The target is the bacterial D,D-heptose 1,7-bisphosphate phosphatase.

Target sequence: MGLSFSEQRDSHTTSVVSGATNLVILDRDGVINRDSDAYIRSVAEFQPLPGSIEAIARLKRAGYRVAVATNQSGVGRGYFDSKALEAMHARLNELVSAQCQMPIDLIVYCPHRPEDHCDCRKPEPGLLLRIEAELKTSIANVPFIGDSIRDLQAARRVGARPILVRTGKGRAAETQLEQANLTSVPVFDDLAAAVADILSA

Starting antibody Fv, with its heavy chain (HC) and light chain (LC) each numbered sequentially: VH: QVQLVQSGAEVKKPGASVKVSCKAFGYTFTNPEIHWVRQAPGQGLEWVGWIEPDEGRFRYAQKFQGRVTMTRDTSISTAYMELSRLRSDDTAVYYCARVLSPKGVNGLAYWGQGTMVTVSS VL: DIQMTQSPSSVSASVGDRVTIACQASQSISNNLNWYQQRPGKAPQLLIYKASTLQSGVPSRFSGSGSGTDFTLTINSLQPEDFATYYCQQHKFGLYTFGGGTKLEIK

A model of the two together, with the target as the first chain:
């Protein structure tokens, strides 16, 4: 499945579809599920926020692909492992599928600590670039819904469309928008409100 | 050289609060966790909690939930532990300590000098 | 929370002896175990991490073994400077728990 854009030119155009590609990218903690200052380390600790699963299902029913990009430094710190993450993401997909018979299209995560100096820990754009490569679609102007300044910065670095929600760390991030030169970023109370706006366009 | 320097000794009455500081030198403060560990006179080591300075994530021992708050100020490379509603059995030396840097290595390799907190009426 | 039981609480030994200190976890912690030495009036010092890996600068007479629930610290050929209290500590799931300590006294 390793398709390159140059290999497809002879019979049809592999076009990069701008922000109208029916794709939305989500942060996980503080957007989909309740954040924890102690990390979310197991399925038992993974608690969806009110309305979040329904909002994802609404996107899926409207024909959107949905991807998730999440920093998970607890893995790099040794406080839980990739199997625990996989179990949480299986639970998330179970909940979404129960409402719309479709899963989240892709979940990518960064397991690194800040001291690892990787390219994928947000605000570095590597997770978003991974989504672009794996889903074989442009992320230009694609909504990226997050709850922190570093989510919004990652989106800006790749030309995606940042959106802030006030759940999780979002109220604190909202107070920092001017200082971070992000005052044009739309802000909503939660994922459901952001999704309603996306679907009304 | 990694060095952790703590604030000086404190004497408090029961019911008061204490805030101990831990200033870090010789490394990038925002990366590794800072732990707090206490030791009552003649007793063993007791883990209080950790804070990681980058995002301010923390975890407290169950015994201290509701009485301890760990914070940091990255602009001055300093971690803090505040313990409220002090009791006489909170009398102890309070240490800050930093984990080793390598991935998955959580040994407390660097320790502050300790801060004696005495709670007496 | 995971409980750590350390034994013995104290031990008397002579220079040159082999000393073994045991630590038991209430549930499996894999190799998420550290050992510390604390000399009187001093902060603790890390000896061993990941159950068996010696910290830099620690003499090779110290060794750690075990996995799961049962762990040991062994000091081969005890030296006068080894008179101290020794603590194990687990760190699974981001919760840290010390054992009760073992005071090593020289006869």
């Amino acid at each position: 499945m390793g398709l390159s854009f140059s290999e497809q030119r002879d019979s049809h155009t592999t076009s990069v579809v701008s922000g109208a590609t029916n794709l939305v990218i989500l942060d996980r903690d503080g957007v989909i599920n309740r954040d924890s200052d102690a990390y979310i380390r197991s399925v038992a600790e993974f608690q969806p926020l009110p309305g979040s699963i329904e909002a994802i299902a609404r996107l899926k029913r409207a024909g959107y692909r949905v991807a998730v990009a999440t920093n998970q430094s607890g893995v790099g710190r040794g406080y839980f492992d990739s199997k625990a993450l996989e179990a949480m993401h299986a639970r998330l997909n179970e909940l979404v599928s129960a409402q719309c018979q479709m899963p989240i299209d892709l979940i990518v995560y960064c397991p690194h600590r800040p001291e690892d100096h990787c390219d994928c820990r947000k605000p570095e754009p590597g997770l978003l670039l991974r989504i672009e490569a794996e889903l074989k679609t442009s992320i230009a102007n694609v909504p990226f819904i997050g709850d922190s300044i570093r989510d919004l910065q990652a989106a800006r670095r790749v030309g995606a469309r940042p959106i802030l929600v006030r759940t999780g760390k979002g109220r604190a991030a909202e107070t920092q928008l001017e200082q971070a030169n992000l005052t044009s970023v739309p802000v909503f109370d939660d994922l459901a409100a952001a999704v309603a706006d996306i679907l009304s366009a | 050289q990694v060095q952790l320097v703590q604030s000086g000794a404190e004497v408090k009455k029961p019911g008061a609060s204490v805030k101990v500081s831990c200033k870090a030198f010789g490394y990038t403060f925002t990366n590794p966790e800072i732990h707090w560990v206490r030791q009552a006179p003649g007793q063993g080591l007791e883990w209080v909690g950790w804070i990681e300075p980058d995002e301010g994530r923390f975890r407290y021992a169950q015994k201290f939930q509701g009485r301890v708050t760990m914070t940091r100020d990255t602009s001055i490379s300093t971690a803090y532990m505040e313990l409220s509603r002090l009791r006489s059995d909170d009398t102890a030396v309070y240490y800050c300590a930093r984990v080793l840097s390598p991935k998955g290595v959580n040994g407390l390799a660097y320790w502050g000098q300790g801060t004696m907190v005495t709670v007496s009426s | 929370d995971i409980q750590m039981t350390q034994s013995p609480s104290s031990v008397s030994a002579s220079v040159g002896d082999r000393v073994t200190i045991a630590c038991q976890a209430s549930q499996s912690i894999s190799n998420n175990l550290n050992w510390y030495q604390q000399r009187p009036g001093k902060a603790p010092q890390l000896l061993i991490y990941k159950a068996s890996t010696l910290q830099s600068g620690v003499p090779s007479r110290f060794s750690g073994s075990g996995s799961g629930t049962d762990f040991t610290l062994t000091i081969n050929s005890l030296q006068p400077e080894d008179f101290a209290t020794y603590y194990c500590q687990q760190h699974k799931f981001g919760l840290y728990t010390f054992g009760g300590g073992t005071k090593l006294e020289i006869k």

Every gain, loss or lack of change described here, like every structure, is a computed estimate and not a measurement.

The first mutant carries LC G94D, at a CDR-L3 glycine that only grazes target Tyr79. Computed binding goes down sharply, and the starting sequence remains the working design. The mutant cannot be placed reliably on the target, so there are no new contacts to explain the loss.

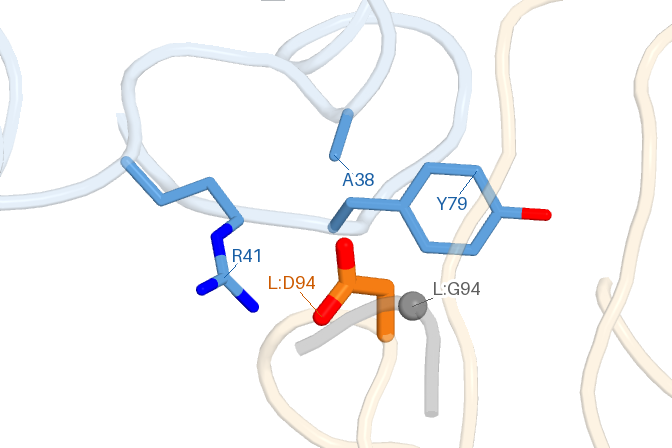
LC G94D is shown near target Ala38, Arg41 and Tyr79, with the old side chain gray, the new one orange and target residues blue. In every panel, a dashed line is a polar contact in that particular model; the text goes by what most predictions agree on, which may be fewer bonds.

HC N31D alters a CDR-H1 asparagine that rests against target Pro114 and Glu115 and hydrogen bonds through its backbone to target Arg77. The substitution is predicted to strengthen binding and enters the working design. The aspartate keeps those contacts, adds salt bridges to target Arg77 and Arg113, and hydrogen bonds to the Glu115 backbone. Further salt bridges join HC Glu33 to target Arg113 and HC Lys103 to target Asp116, while HC Ser101 and LC Tyr96 lose hydrogen bonds. In this setting, the new charge pairs probably outweigh repulsion from target Glu115.

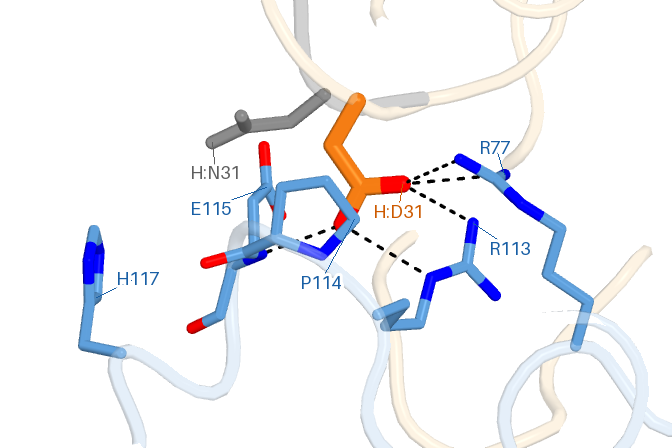
HC N31D is drawn with target Arg77, Arg113, Pro114 and Glu115.

In CDR-H2, HC D54Q replaces an aspartate that lies against target Pro114 and forms salt bridges with target Arg121 and Arg150. This is expected to hurt badly, and the aspartate stays. No dependable model of the complex emerges. Glutamine is longer and uncharged, so the likely cause is the loss of a carboxylate that serves both arginines.

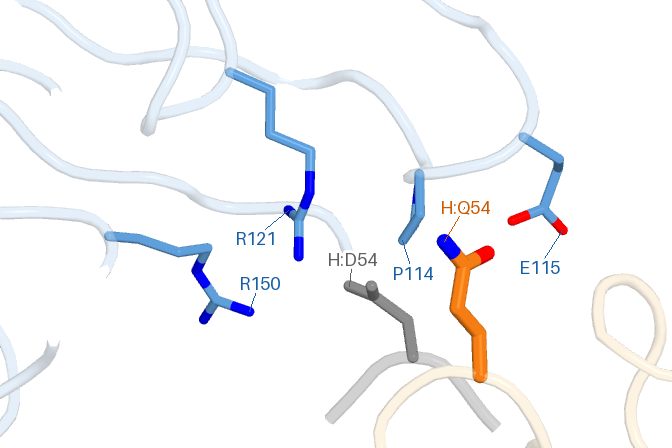
HC D54Q appears beside target Pro114, Arg121 and Arg150.

The next mutant combines HC E33S with LC F93I. HC Glu33 pairs with target Arg77 and Arg113 and hydrogen bonds to target Tyr79, whereas LC Phe93 only brushes target Arg41 and Tyr79. Together the substitutions are predicted to weaken binding greatly, and neither is kept. The binding geometry becomes uncertain. Serine lacks the reach and charge of glutamate, which makes it the more obvious suspect, but the two effects cannot be separated.

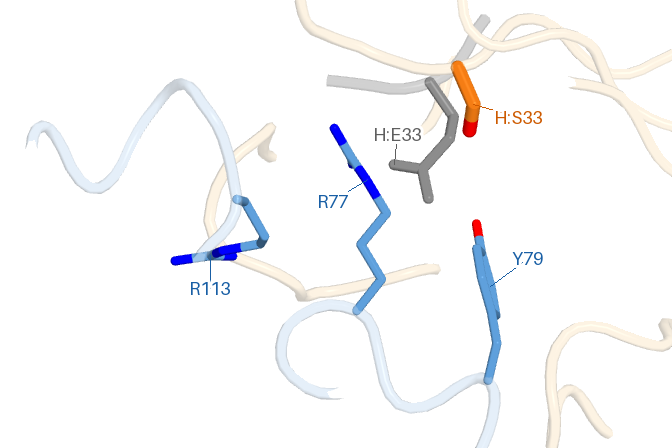
The view of HC E33S includes target Arg77, Tyr79 and Arg113.

HC R57N changes a CDR-H2 arginine that runs along a target loop, forming a salt bridge with Asp35, bonding to the Ser36 backbone and leaning on Asp37 and Tyr39. It also lies near the like charge of target Lys169. Computed binding falls steeply, so the arginine is retained. The mutant has no trustworthy bound structure, but a short, neutral asparagine presumably gives up more at target Asp35 than it gains by easing repulsion.

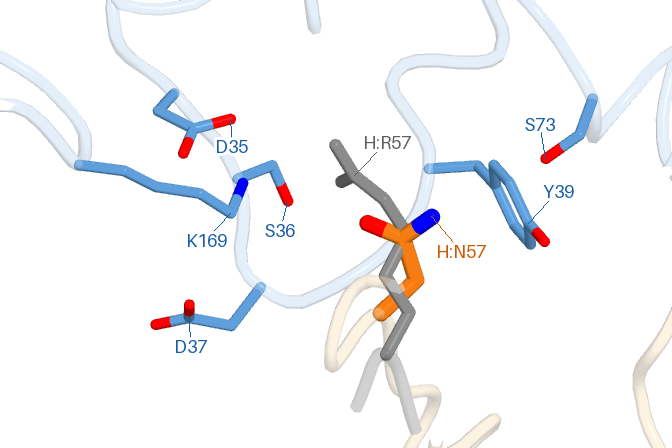
HC R57N is shown with target Asp35, Ser36, Asp37, Tyr39 and Lys169.

HC D31E and HC P102G are made together. HC Asp31 pairs with target Arg77 and Arg113 and contacts target Pro114 and Glu115, while HC Pro102, in CDR-H3, sits against target Arg113. Computed binding goes up, and both substitutions are carried forward. HC Glu31 gives up the salt bridges but stays against Pro114 and Glu115 and reaches target His117 with a hydrogen bond. The HC Gly102 backbone bonds to target Arg113, and LC Tyr96 regains its bond to target Tyr79. Longer reach at HC 31, a more flexible CDR-H3, or both may be responsible.

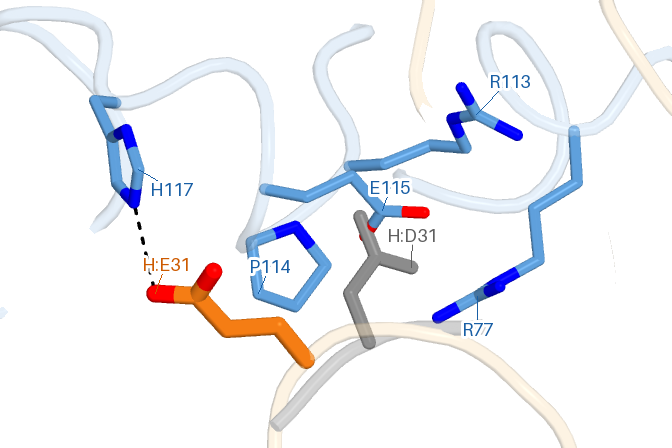
HC D31E is seen among target Arg77, Arg113, Pro114, Glu115 and His117.

Also in CDR-H3, HC N106L replaces an asparagine that hydrogen bonds to the backbone of target Arg77. The mutant is predicted to bind far more weakly and is set aside. Leucine makes only glancing contact with target Arg77 and Tyr79, and LC Tyr96 loses its hold on that tyrosine. An exposed backbone group is best met by a polar partner, which probably explains why a hydrocarbon of similar size cannot stand in.

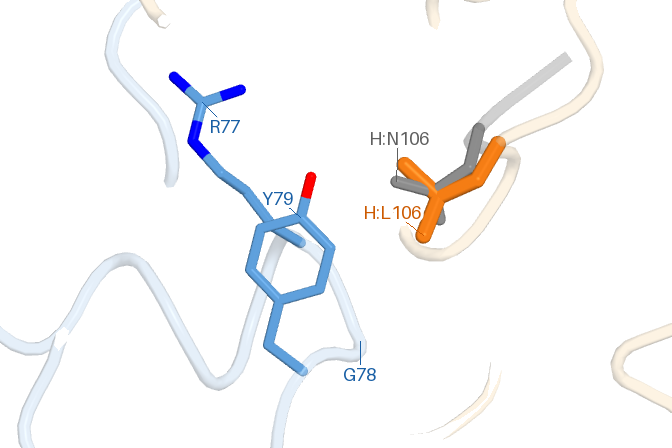
HC N106L is drawn next to target Arg77, Gly78 and Tyr79.

HC E55W puts tryptophan in place of a CDR-H2 glutamate that forms a salt bridge with target Arg121. A large drop in computed binding follows, leaving the working design unchanged. No convincing docked arrangement is found. The indole cannot replace the negative charge and may also be too bulky for this basic patch.

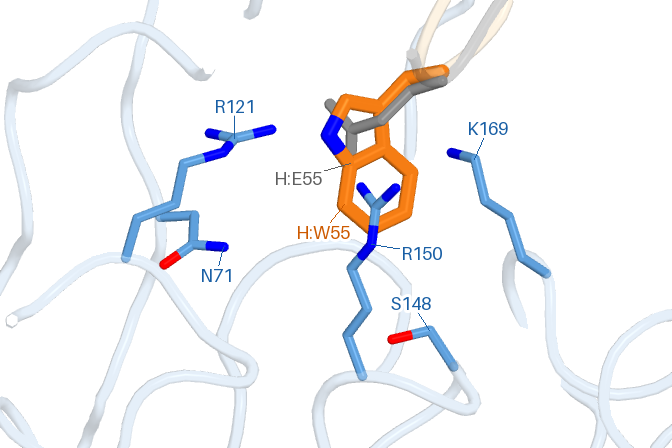
HC E55W appears with target Arg121, Ser148, Arg150 and Lys169.

HC R57K exchanges one basic residue for another where the arginine engages target Asp35, Ser36, Asp37 and Tyr39. It is expected to hurt, though less than asparagine does, and is not adopted. Lysine preserves these interactions and also touches target Ala38, but HC Glu55 loses its salt bridge to target Arg121 and HC Glu52 no longer rests on target Arg77. The local contacts do not explain the decline; the broader guanidinium group may hold CDR-H2 in a better position.

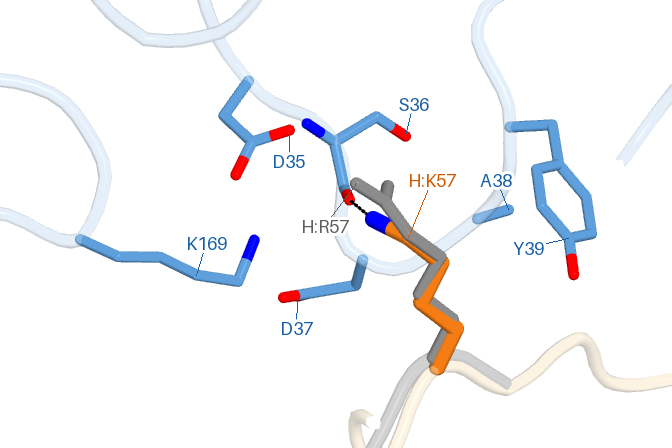
HC R57K is shown alongside target Asp35, Ser36, Asp37, Ala38 and Tyr39.

With HC E33Y, an aromatic ring replaces the CDR-H1 glutamate that now pairs with target Arg77 and both touches and hydrogen bonds to target Tyr79. Predicted binding weakens severely, and the glutamate remains. The complex cannot be modelled with any certainty. Both tyrosine and the earlier serine remove the carboxylate, suggesting that a hydroxyl is an inadequate partner for target Arg77.

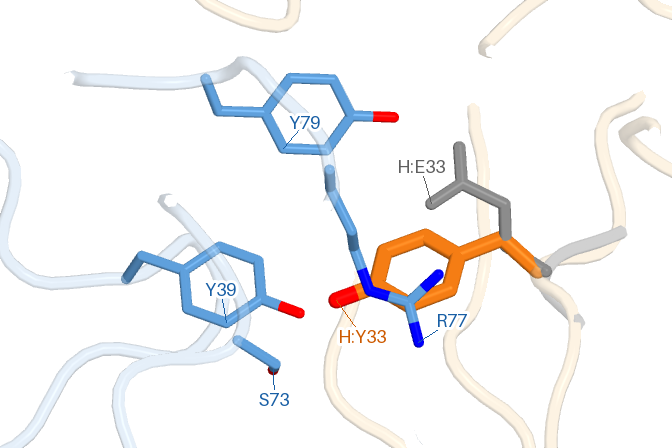
HC E33Y, laid onto the working design's pose, is drawn with target Tyr39, Arg77 and Tyr79.

LC G94D is now made in the design containing HC Glu31 and HC Gly102, where the glycine still has only marginal contact with target Tyr79. Here it is predicted to strengthen binding, and it joins the working design. The aspartate forms a salt bridge with target Arg41 and fits against both Arg41 and Tyr79. An acid plausibly suits this spot because Arg41 otherwise faces the like charge of HC Arg59. The opposite result in the starting sequence suggests that the benefit depends on the heavy-chain background, although the contacts do not show how.

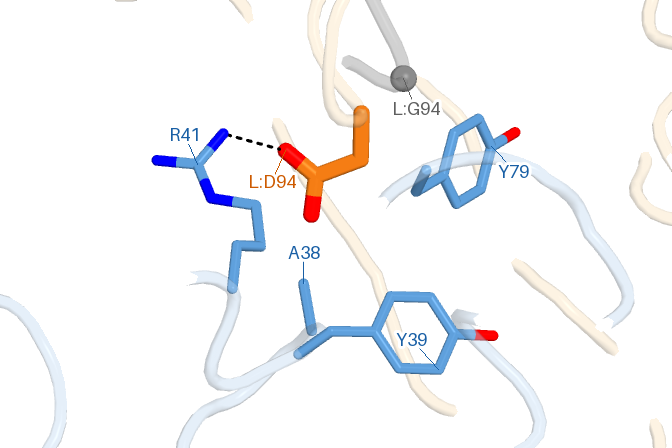
LC G94D is seen with target Ala38, Tyr39, Arg41 and Tyr79.

LC D94V then swaps that aspartate, with its contacts to target Arg41 and Tyr79, for a branched hydrophobic residue. Computed binding goes down by a wide margin, and the aspartate is kept. The mutant yields no reliable placement. Valine cannot pair with an arginine, so the result supports a role for charge here, though branching might also strain the loop.

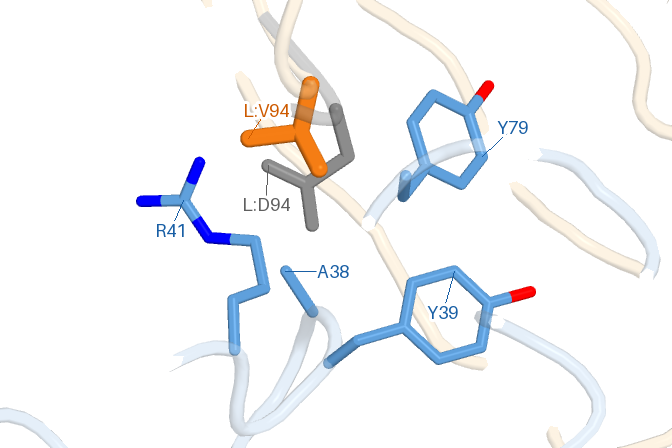
The view of LC D94V includes target Ala38, Tyr39, Arg41 and Tyr79.

HC D54S shortens the residue that touches target Pro114, bridges target Arg121 and Arg150, and now also bonds to Arg150 through its backbone. The substitution is expected to hurt greatly and is dropped. Serine still lies against Pro114 but loses the links to both arginines. As with glutamine, missing charge is the likeliest reason.

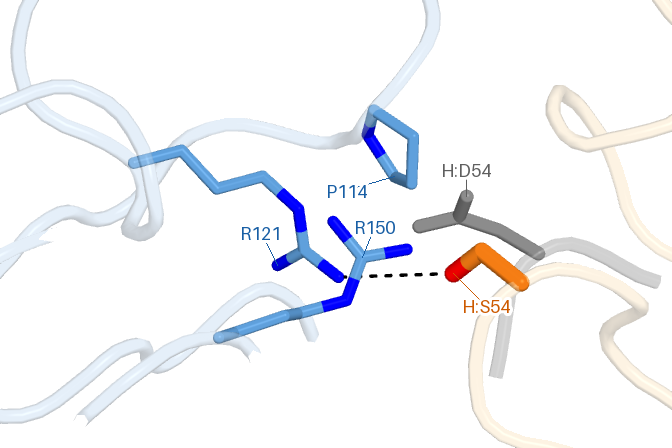
HC D54S is shown near target Pro114, Arg121 and Arg150.

Another mutant pairs HC E55T with LC H91Y. HC Glu55 by now forms salt bridges with target Arg121 and Arg150, while LC His91, in CDR-L3, scarcely reaches target Tyr79. The pair is predicted to weaken binding sharply, and both original residues stay. Threonine merely skims the arginines. The new tyrosine settles against target Tyr79, and LC Asn32 and LC Phe93 gain hydrogen bonds to the target backbone. These additions apparently cannot repay the lost salt bridges, although LC H91Y is not assessed alone.

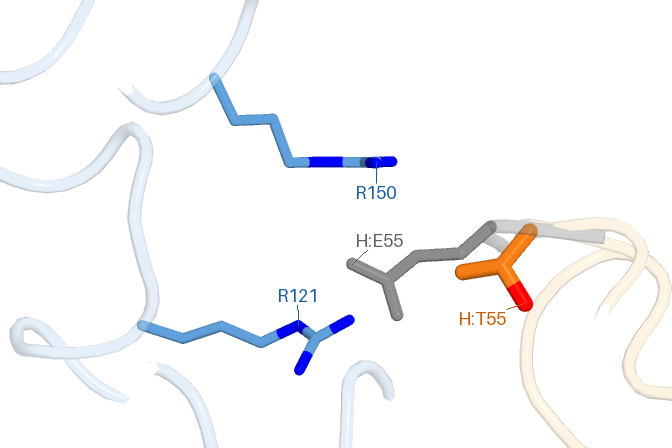
HC E55T is drawn with target Arg121 and Arg150.

HC E31N restores the starting residue where glutamate contacts target Pro114 and Glu115, hydrogen bonds to target His117 and bonds through its backbone to target Arg77. Computed binding drops heavily, so the working design keeps glutamate. Asparagine retains only the Glu115 contact. The shorter amide may seat CDR-H1 less well, since the backbone bond disappears along with the bond to His117.

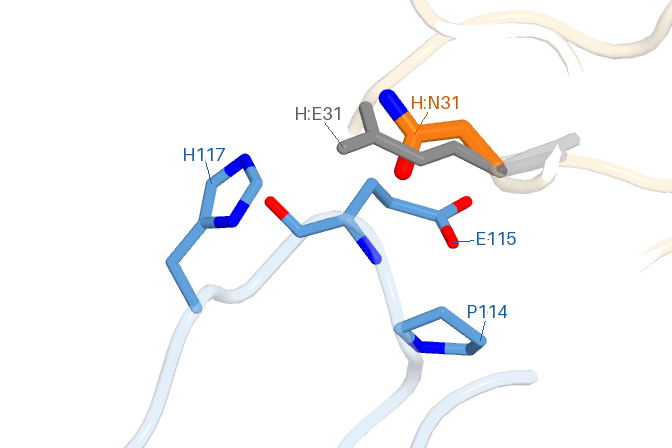
HC E31N appears beside target Pro114, Glu115 and His117.

HC D54N is combined with LC L95I. The aspartate is the partner of target Arg121 and Arg150, and the CDR-L3 leucine lies at the very edge of contact with target Arg41. Binding is expected to suffer badly, and neither substitution is retained. The bound arrangement is left unresolved. The isoleucine may contribute, but asparagine keeps roughly the shape of aspartate without its charge, so the result fits the other losses at HC 54.

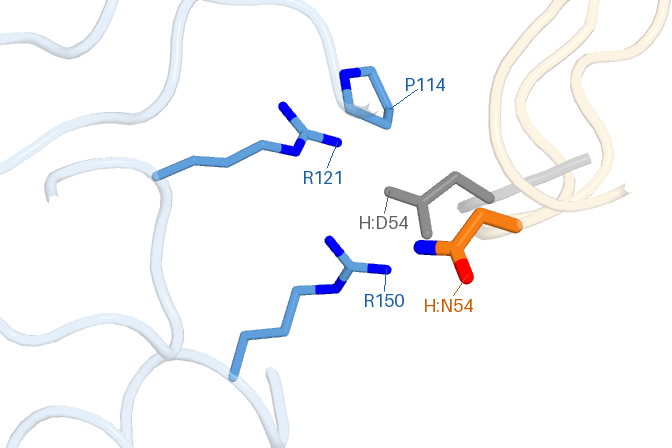
HC D54N, superimposed on the working design's pose, is shown with target Pro114, Arg121 and Arg150.

HC E31G and LC D94E together remove the side chain that meets target Pro114, Glu115 and His117 and lengthen the acid that meets target Arg41 and Tyr79. Computed binding is essentially unchanged, and the working design stands. HC Gly31 keeps just the backbone bond to target Arg77. LC Glu94 preserves the Arg41 salt bridge and adds a hydrogen bond to the backbone of target Tyr39. A gain at one site may offset a loss at the other, or the HC 31 side chain may be dispensable while its backbone stays in place.

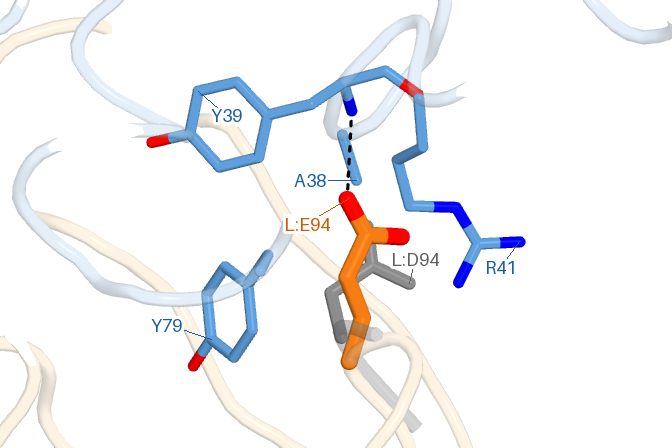
LC D94E is drawn among target Ala38, Tyr39, Arg41 and Tyr79.

The best design overall differs from the start by HC N31E, HC P102G and LC G94D, and it is predicted to bind far more strongly, with a confidently modelled interface.

Its sequence is: VH: QVQLVQSGAEVKKPGASVKVSCKAFGYTFTEPEIHWVRQAPGQGLEWVGWIEPDEGRFRYAQKFQGRVTMTRDTSISTAYMELSRLRSDDTAVYYCARVLSGKGVNGLAYWGQGTMVTVSS VL: DIQMTQSPSSVSASVGDRVTIACQASQSISNNLNWYQQRPGKAPQLLIYKASTLQSGVPSRFSGSGSGTDFTLTINSLQPEDFATYYCQQHKFDLYTFGGGTKLEIK

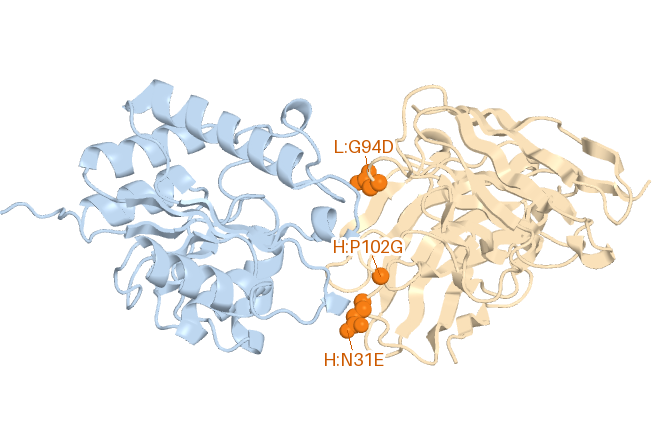
The whole complex shows the target in pale blue and the binder in pale orange, with side chains that differ from the start as orange spheres.

The predictions favor a binder that meets this target's exposed arginines with carboxylates: HC Asp54 and HC Glu55 for target Arg121 and Arg150, HC Glu33 for target Arg77, and an acid at LC 94 for target Arg41. Aspartate at LC 94 is favored with HC Glu31 and HC Gly102 present, but not in the starting background. The acidic target loop around Asp35 calls for the opposite charge at HC 57, where arginine is preferred to lysine.

Around these charge pairs, the models favor HC Asn106 as a polar partner for the target Arg77 backbone, and glutamate at HC 31 together with glycine at HC 102, which bond to target His117 and Arg113 respectively. Glycine at HC 31 is tolerated alongside LC Glu94, whereas asparagine there fares worse than either acid. HC Trp50, HC Phe58 and LC Tyr96 supply contacts with target Tyr39, Asp37 and Tyr79, though no mutant tests them. The changes to avoid are neutral replacements for the arginine-paired acids, whether small, bulky or similar in shape, a short neutral residue at HC 57, and a hydrophobic one at HC 106.